# Refining a nanobody against a SPOR domain-containing protein

The target is a SPOR domain-containing protein from Rhodobacterales.

Target sequence: MQDVDPDTIPAGTRLVQLGAYDSPDVAKQEWDRLAARFGDYLAGKSRVIQLAESGGRNFYRLRAMGFADINDSRRFCSALVAERAECIPVSAK

Starting nanobody, numbered sequentially along the chain: QVQLQESGGGLVQAGGSLRLSCAASRSSSVIYEMNWYRQPPGMQRELVATIIGFAFTNYADSVKGRFTISRDRARNTVYLQMNSLKPEDTGVYYCNAKAYDLADYTEYDYWGQGTQVTVSS

All structures here are computed, so every effect on binding is a prediction rather than a measurement.

## Serine in place of Gly53

With serine in place of Gly53 in the binder's CDR2, the variant scores above the starting design and becomes the best design so far. Glycine only grazes target Glu86, whereas serine hydrogen-bonds to it and rests against target Gly19 and Ala20. A small hydroxyl side chain probably suits this spot by offering the carboxylate a donor without needing much room.

The pose also shifts. Binder Val30 reaches target Val81 and binder Tyr32 meets target Ile88, while binder Phe56 loses its backbone hydrogen bond to target Ala20.

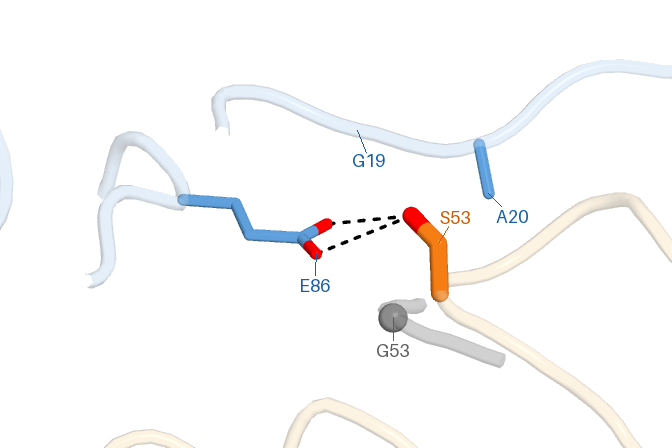
Serine (new, orange) in place of Gly53 (old, gray), with target Gly19, Ala20 and Glu86 in blue. These views use one predicted model apiece and draw its polar contacts as dashes; the discussion ignores those that don't recur across predictions.

## Valine at 52, tyrosines at 53 and 56

Valine in place of Ile52, with tyrosines in place of Ser53 and Phe56, comes out far behind the best design so far in the prediction. Beforehand, binder Ile52 and Phe56 both lean on target Phe59. The variant has no reliable pose, so its contacts are unknown, though a large ring may not fit where serine sat.

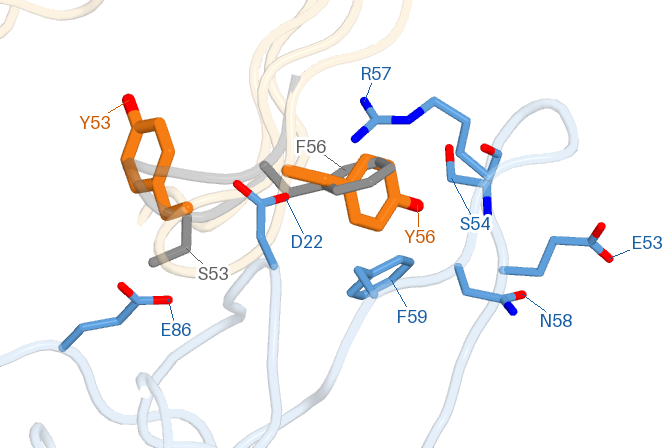
Tyrosines in place of Ser53 and Phe56, overlaid on the earlier pose near target Asp22, Arg57, Phe59 and Glu86.

## Asparagine at 32, phenylalanines at 100 and 105

Asparagine in place of Tyr32 in CDR1, with phenylalanines in place of Tyr100 and Tyr105 in CDR3, is expected to hurt greatly. Binder Tyr32 and Tyr100 both cover target Ile88, and neither successor does. In a shifted pose, Asn32 hydrogen-bonds to target Gln17, Phe100 moves to target Val90 and Ser91, and Phe105 trades target Arg74 for Arg14, Ile70 and Ser91. Losing aromatic cover on a hydrophobic patch may be part of the cost.

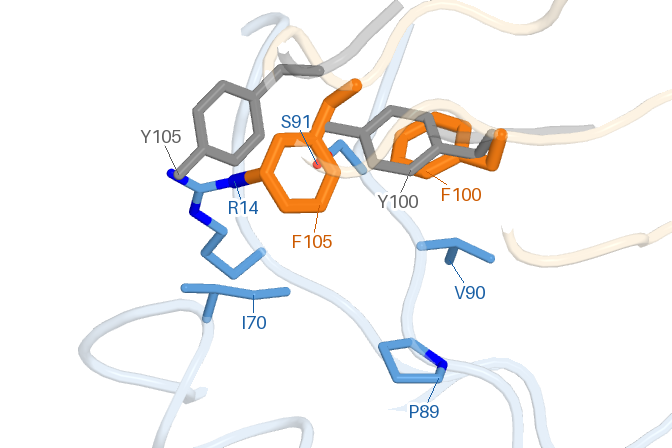
Phenylalanines in place of Tyr100 and Tyr105, with the old binder overlaid on the new pose near target Arg14, Ile70, Val90 and Ser91.

## Leucine at 26, isoleucine at 55

The variant with leucine in place of Arg26 in CDR1 and isoleucine in place of Ala55 in CDR2 scores far below the best design so far. Leu26 removes a positive charge near target Arg84 and finds no lasting partner. Ile55 presses against target Tyr21, which alanine only brushes. Both changes look harmless, so the contacts leave the drop unexplained.

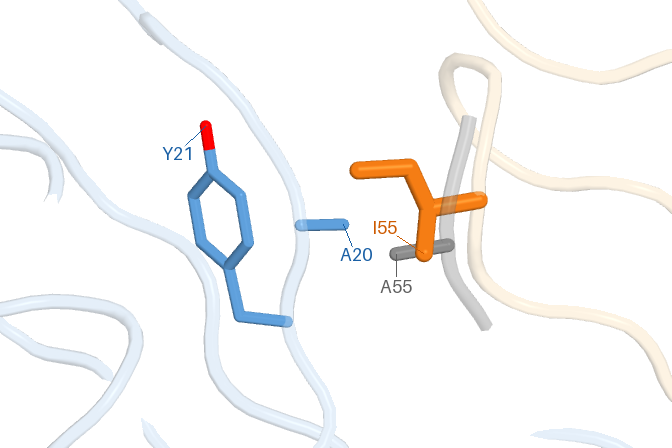
Isoleucine in place of Ala55, beside target Ala20 and Tyr21.

## Tyrosines at 56 and 58

Tyrosines in place of Phe56 and Asn58 put the variant far behind in the prediction. Binder Phe56 lies against target Ser54, Arg57 and Phe59, and binder Asn58 hydrogen-bonds to the backbone of target Ser54 and Gly55. The variant cannot be placed with confidence; perhaps a long, rigid tyrosine cannot reproduce the short amide's bonds.

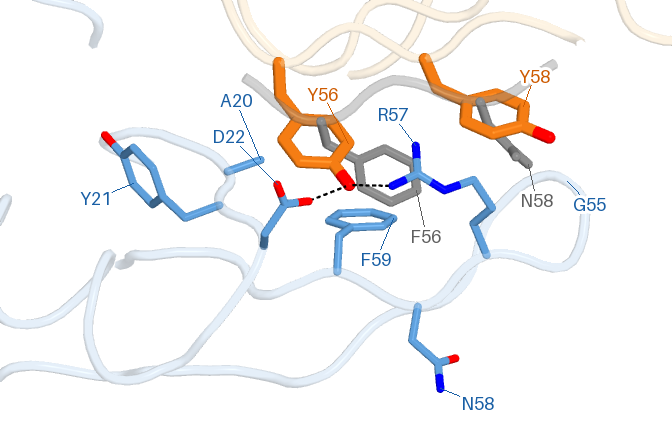
Tyrosines in place of binder Phe56 and Asn58, near target Tyr21, Gly55, Arg57 and Phe59.

## Valine at 56, threonine at 104

Valine in place of Phe56, with threonine in place of Asp104 in CDR3, is expected to help, and both are carried forward. Val56 keeps target Phe59 but exchanges the polar target residues Ser54 and Arg57 for Ala20 and Tyr21, plausibly better company for a compact hydrophobic side chain. Binder position 104 has no stable contact before or after. The contacts thus point to valine, although the pair is only tested together.

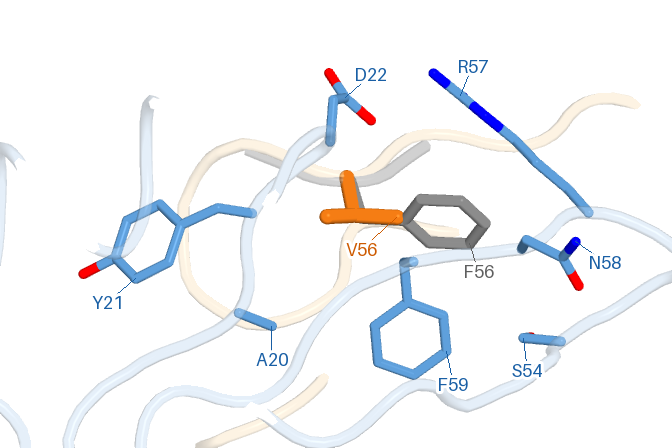
Valine in place of Phe56, among target Ala20, Tyr21, Ser54, Arg57 and Phe59.

## Glutamine at 53, methionine at 105

With glutamine in place of Ser53 and methionine in place of Tyr105, the variant scores far below the best design so far. Gln53 keeps the hydrogen bond to target Glu86 and adds others to target Gln17 and the Ala20 backbone. Met105 retains target Arg74 and reaches Ile70, but binder Val30 leaves target Ile88. The contacts do not clearly explain so large a loss, a reminder that extra hydrogen bonds need not improve a design.

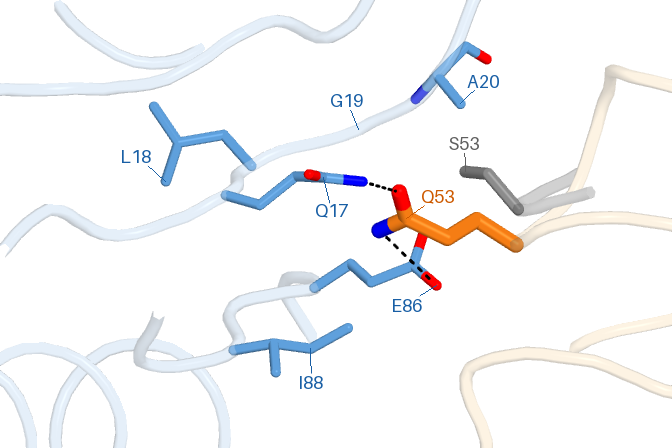
Glutamine in place of Ser53, with target Gln17, Gly19, Ala20 and Glu86.

## Glutamate at 26, valine at 32, tryptophan at 52

Glutamate in place of Arg26, valine in place of Tyr32 and tryptophan in place of Ile52 come out far behind in the prediction. No trustworthy pose emerges. Glutamate could in principle attract target Arg84, but any benefit may be outweighed by losing the ring on target Ile88 or crowding target Phe59.

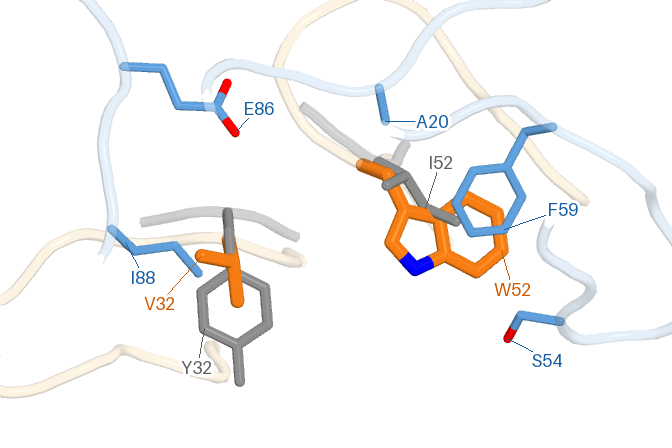
Tryptophan in place of Ile52 and valine in place of Tyr32, near target Ala20, Phe59 and Ile88.

## Alanine at 56, threonine at 102

Alanine in place of Val56, together with threonine in place of Leu102 in CDR3, is expected to hurt. Ala56 still touches target Phe59 but no longer Ala20 or Tyr21. Thr102 keeps only Val81 of the target patch formed by Cys77, Val81 and Pro89. Both side chains are smaller than before, so reduced hydrophobic burial is a likely cause.

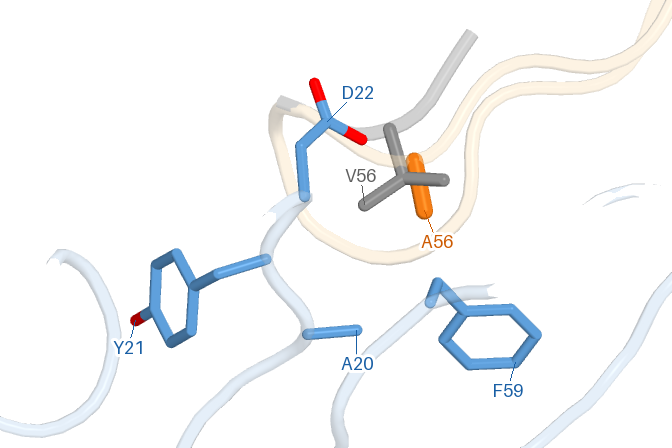
Alanine in place of Val56, beside target Ala20, Tyr21, Asp22 and Phe59.

## Tyrosine at 52, isoleucine at 56, aspartate at 105

A variant carrying tyrosine in place of Ile52, isoleucine in place of Val56 and aspartate in place of Tyr105 scores far below the best design so far. Tyr52 hydrogen-bonds to target Gln17, and Asp105 forms a salt bridge with target Arg14. However, Asp105 abandons target Arg74, Ile56 slips off target Phe59, and binder Asn58 loses its bond to the backbone of target Ser54. The new polar contacts apparently fail to repay these losses.

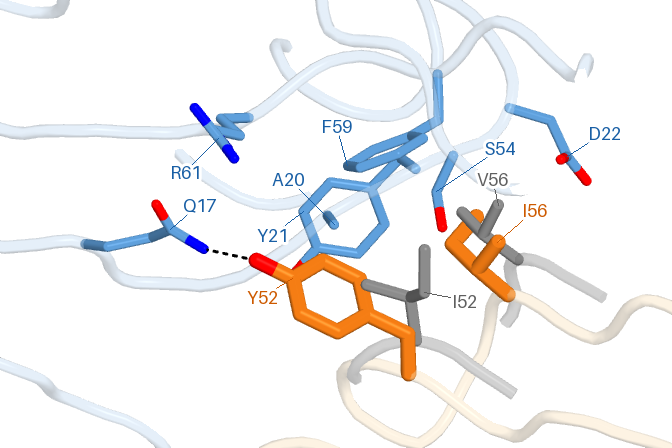
Tyrosine in place of Ile52 and isoleucine in place of Val56, with target Gln17, Ala20, Tyr21 and Phe59.

## Arginine at 54, aspartate at 100, isoleucine at 102

Arginine in place of Phe54 in CDR2, aspartate in place of Tyr100 and isoleucine in place of Leu102 are expected to hurt severely. Arg54 engages target Glu86 and the Arg84 backbone, where phenylalanine made little contact. But the pose shifts and CDR3 moves: Asp100 bonds to the backbone of target Ser91, and Ile102 lands on target Ile70. Leaving the nonpolar surface around target Val81, Ile88 and Pro89 is probably costly.

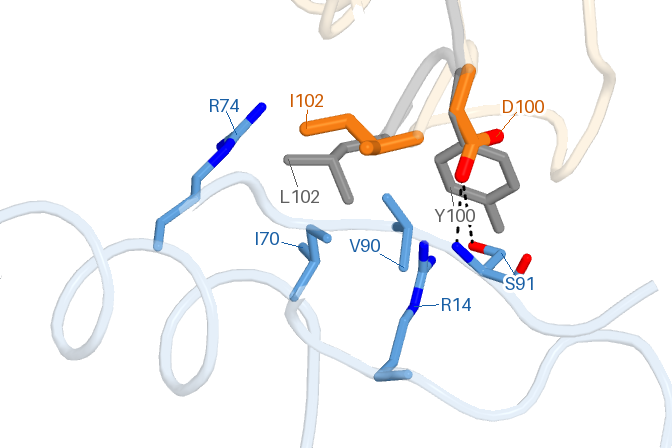
Aspartate in place of Tyr100 and isoleucine in place of Leu102, with the old binder overlaid on the new pose near target Arg14, Ile70 and Ser91.

## Aspartates at 54 and 58, arginine at 105

With aspartates in place of Phe54 and Asn58 and arginine in place of Tyr105, the variant comes out far behind in the prediction. Asp54 has no steady partner. Asp58 loses the bond to the backbone of target Ser54, possibly because it lacks asparagine's donor group. Arg105 still lies against target Arg74 but brings like charges together. A new salt bridge from binder framework Arg73 to target Glu86 does not rescue the combination.

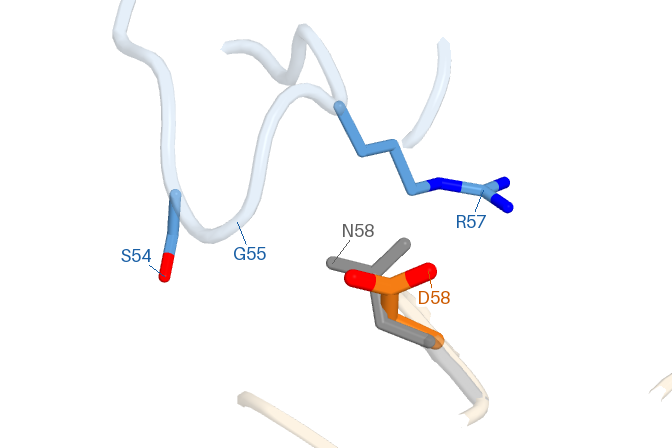
Aspartate in place of binder Asn58, near target Ser54, Gly55 and Arg57.

## Serine at 55, phenylalanine at 102, glutamate at 106

Serine in place of Ala55, phenylalanine in place of Leu102 and glutamate in place of Thr106 come out ahead in the prediction, and this variant becomes the best design so far. Ser55 turns a glancing contact with target Ala20 into a hydrogen bond to its backbone. Phe102 meets target Cys77, Val81 and Pro89 as leucine did, and its ring may cover them more fully. Position 106 in CDR3 makes no lasting contact either way. No single replacement can take the credit.

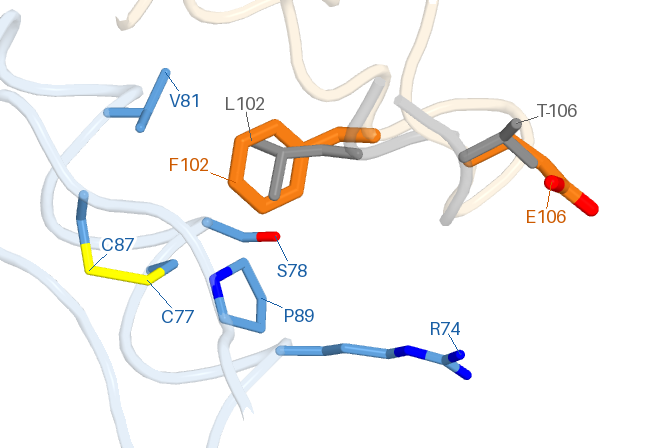
Phenylalanine in place of Leu102 and glutamate in place of Thr106, with target Arg74, Cys77, Val81 and Pro89.

## Asparagine in place of Arg26

Asparagine in place of Arg26 scores about level with the best design so far and is not kept. The like-charge pairing with target Arg84 disappears, and no steady contact takes over. That repulsion seems to cost little, perhaps because water screens it.

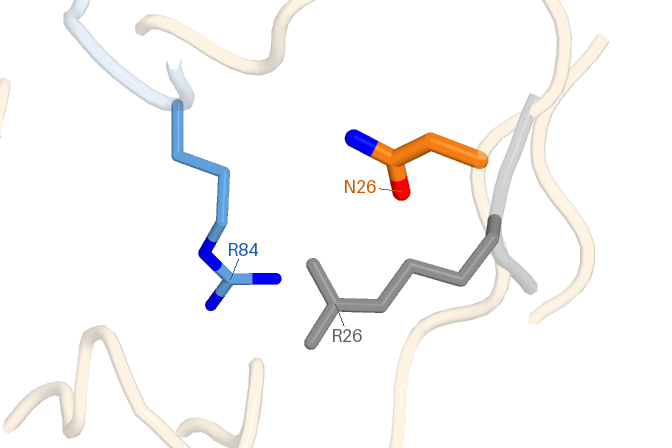
Asparagine in place of Arg26, with target Arg84.

## Isoleucine at 30, tryptophan at 52, leucine at 102

Isoleucine in place of Val30 in CDR1, tryptophan in place of Ile52 and leucine in place of Phe102 are expected to hurt greatly. Ile30 keeps valine's contacts with target Val81 and Ile88. Trp52 spreads from target Phe59 to Ser54, whose backbone loses its bond with binder Asn58, and Leu102 touches only target Val81. Since leucine covers the wider patch in earlier designs, the added bulk elsewhere may be unseating it.

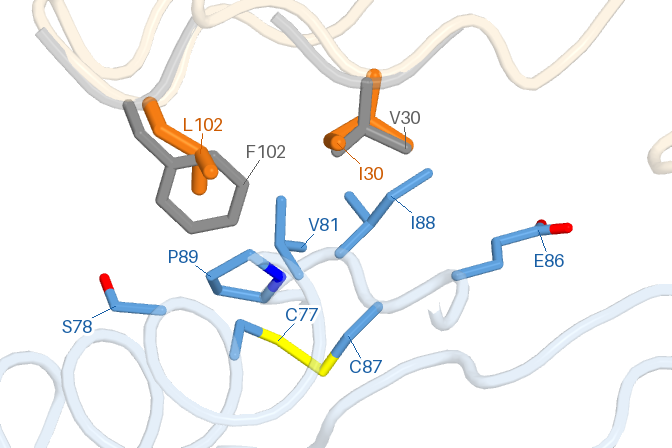
Leucine in place of Phe102 and isoleucine in place of Val30, near target Cys77, Val81, Ile88 and Pro89.

## Proline at 52, aspartate at 105

The variant with proline in place of Ile52 and aspartate in place of Tyr105 scores far below the best design so far. The original side chains rest on target Phe59 and Arg74 respectively, while the variant has no dependable pose. Proline may distort CDR2, and aspartate offers no ring to lie along the arginine.

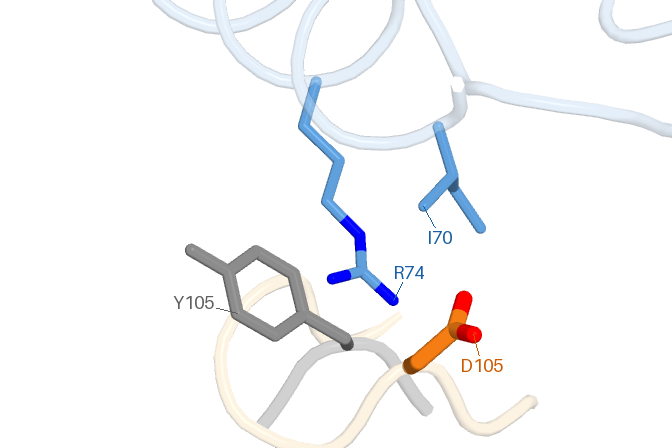
Aspartate in place of Tyr105, overlaid on the earlier pose beside target Ile70 and Arg74.

## Serine in place of Arg26

Serine in place of Arg26 is expected to make little difference, so arginine stays. Like asparagine, serine removes the charge near target Arg84 without gaining a partner, again suggesting that this pairing matters little.

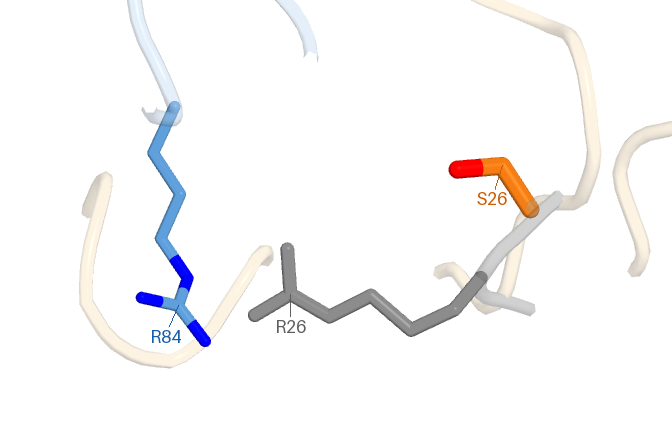
Serine in place of Arg26, with target Arg84.

## The resulting design

The best design overall is: QVQLQESGGGLVQAGGSLRLSCAASRSSSVIYEMNWYRQPPGMQRELVATIISFSVTNYADSVKGRFTISRDRARNTVYLQMNSLKPEDTGVYYCNAKAYDFATYEEYDYWGQGTQVTVSS

It differs from the starting nanobody by Ser53, Ser55, Val56, Phe102, Thr104 and Glu106. It scores far above the start, and its interface is predicted with confidence.

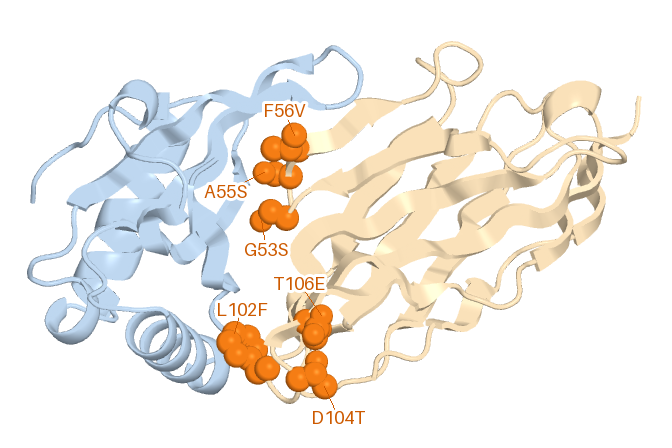
The whole complex, with the target in pale blue, the binder in pale orange and the changed side chains as orange spheres.

## What this target wants from a binder

In CDR2, the predictions favor compact side chains. Binder Ser53 supplies a hydroxyl for target Glu86, the only gain traced to a single replacement, while binder Ser55, Thr57 and Asn58 hydrogen-bond to target Ala20, Arg57, and Ser54 with Gly55, respectively. Binder Ile52 and Val56 provide modest hydrophobic groups around target Phe59. Every variant that replaces Ile52 or Asn58, or enlarges Ser53, falls far behind, though always alongside other replacements.

In CDR1 and CDR3, the predictions favor hydrophobic and aromatic cover. Binder Val30, Tyr32, Tyr100 and Phe102 spread over target Cys77, Val81, Ile88 and Pro89, and binder Tyr105 lies against target Arg74. Binder position 26 accepts arginine, asparagine or serine about equally. The predictions weigh against adding bulk to CDR2 and against giving up these aromatic rings, even in exchange for a new hydrogen bond or salt bridge.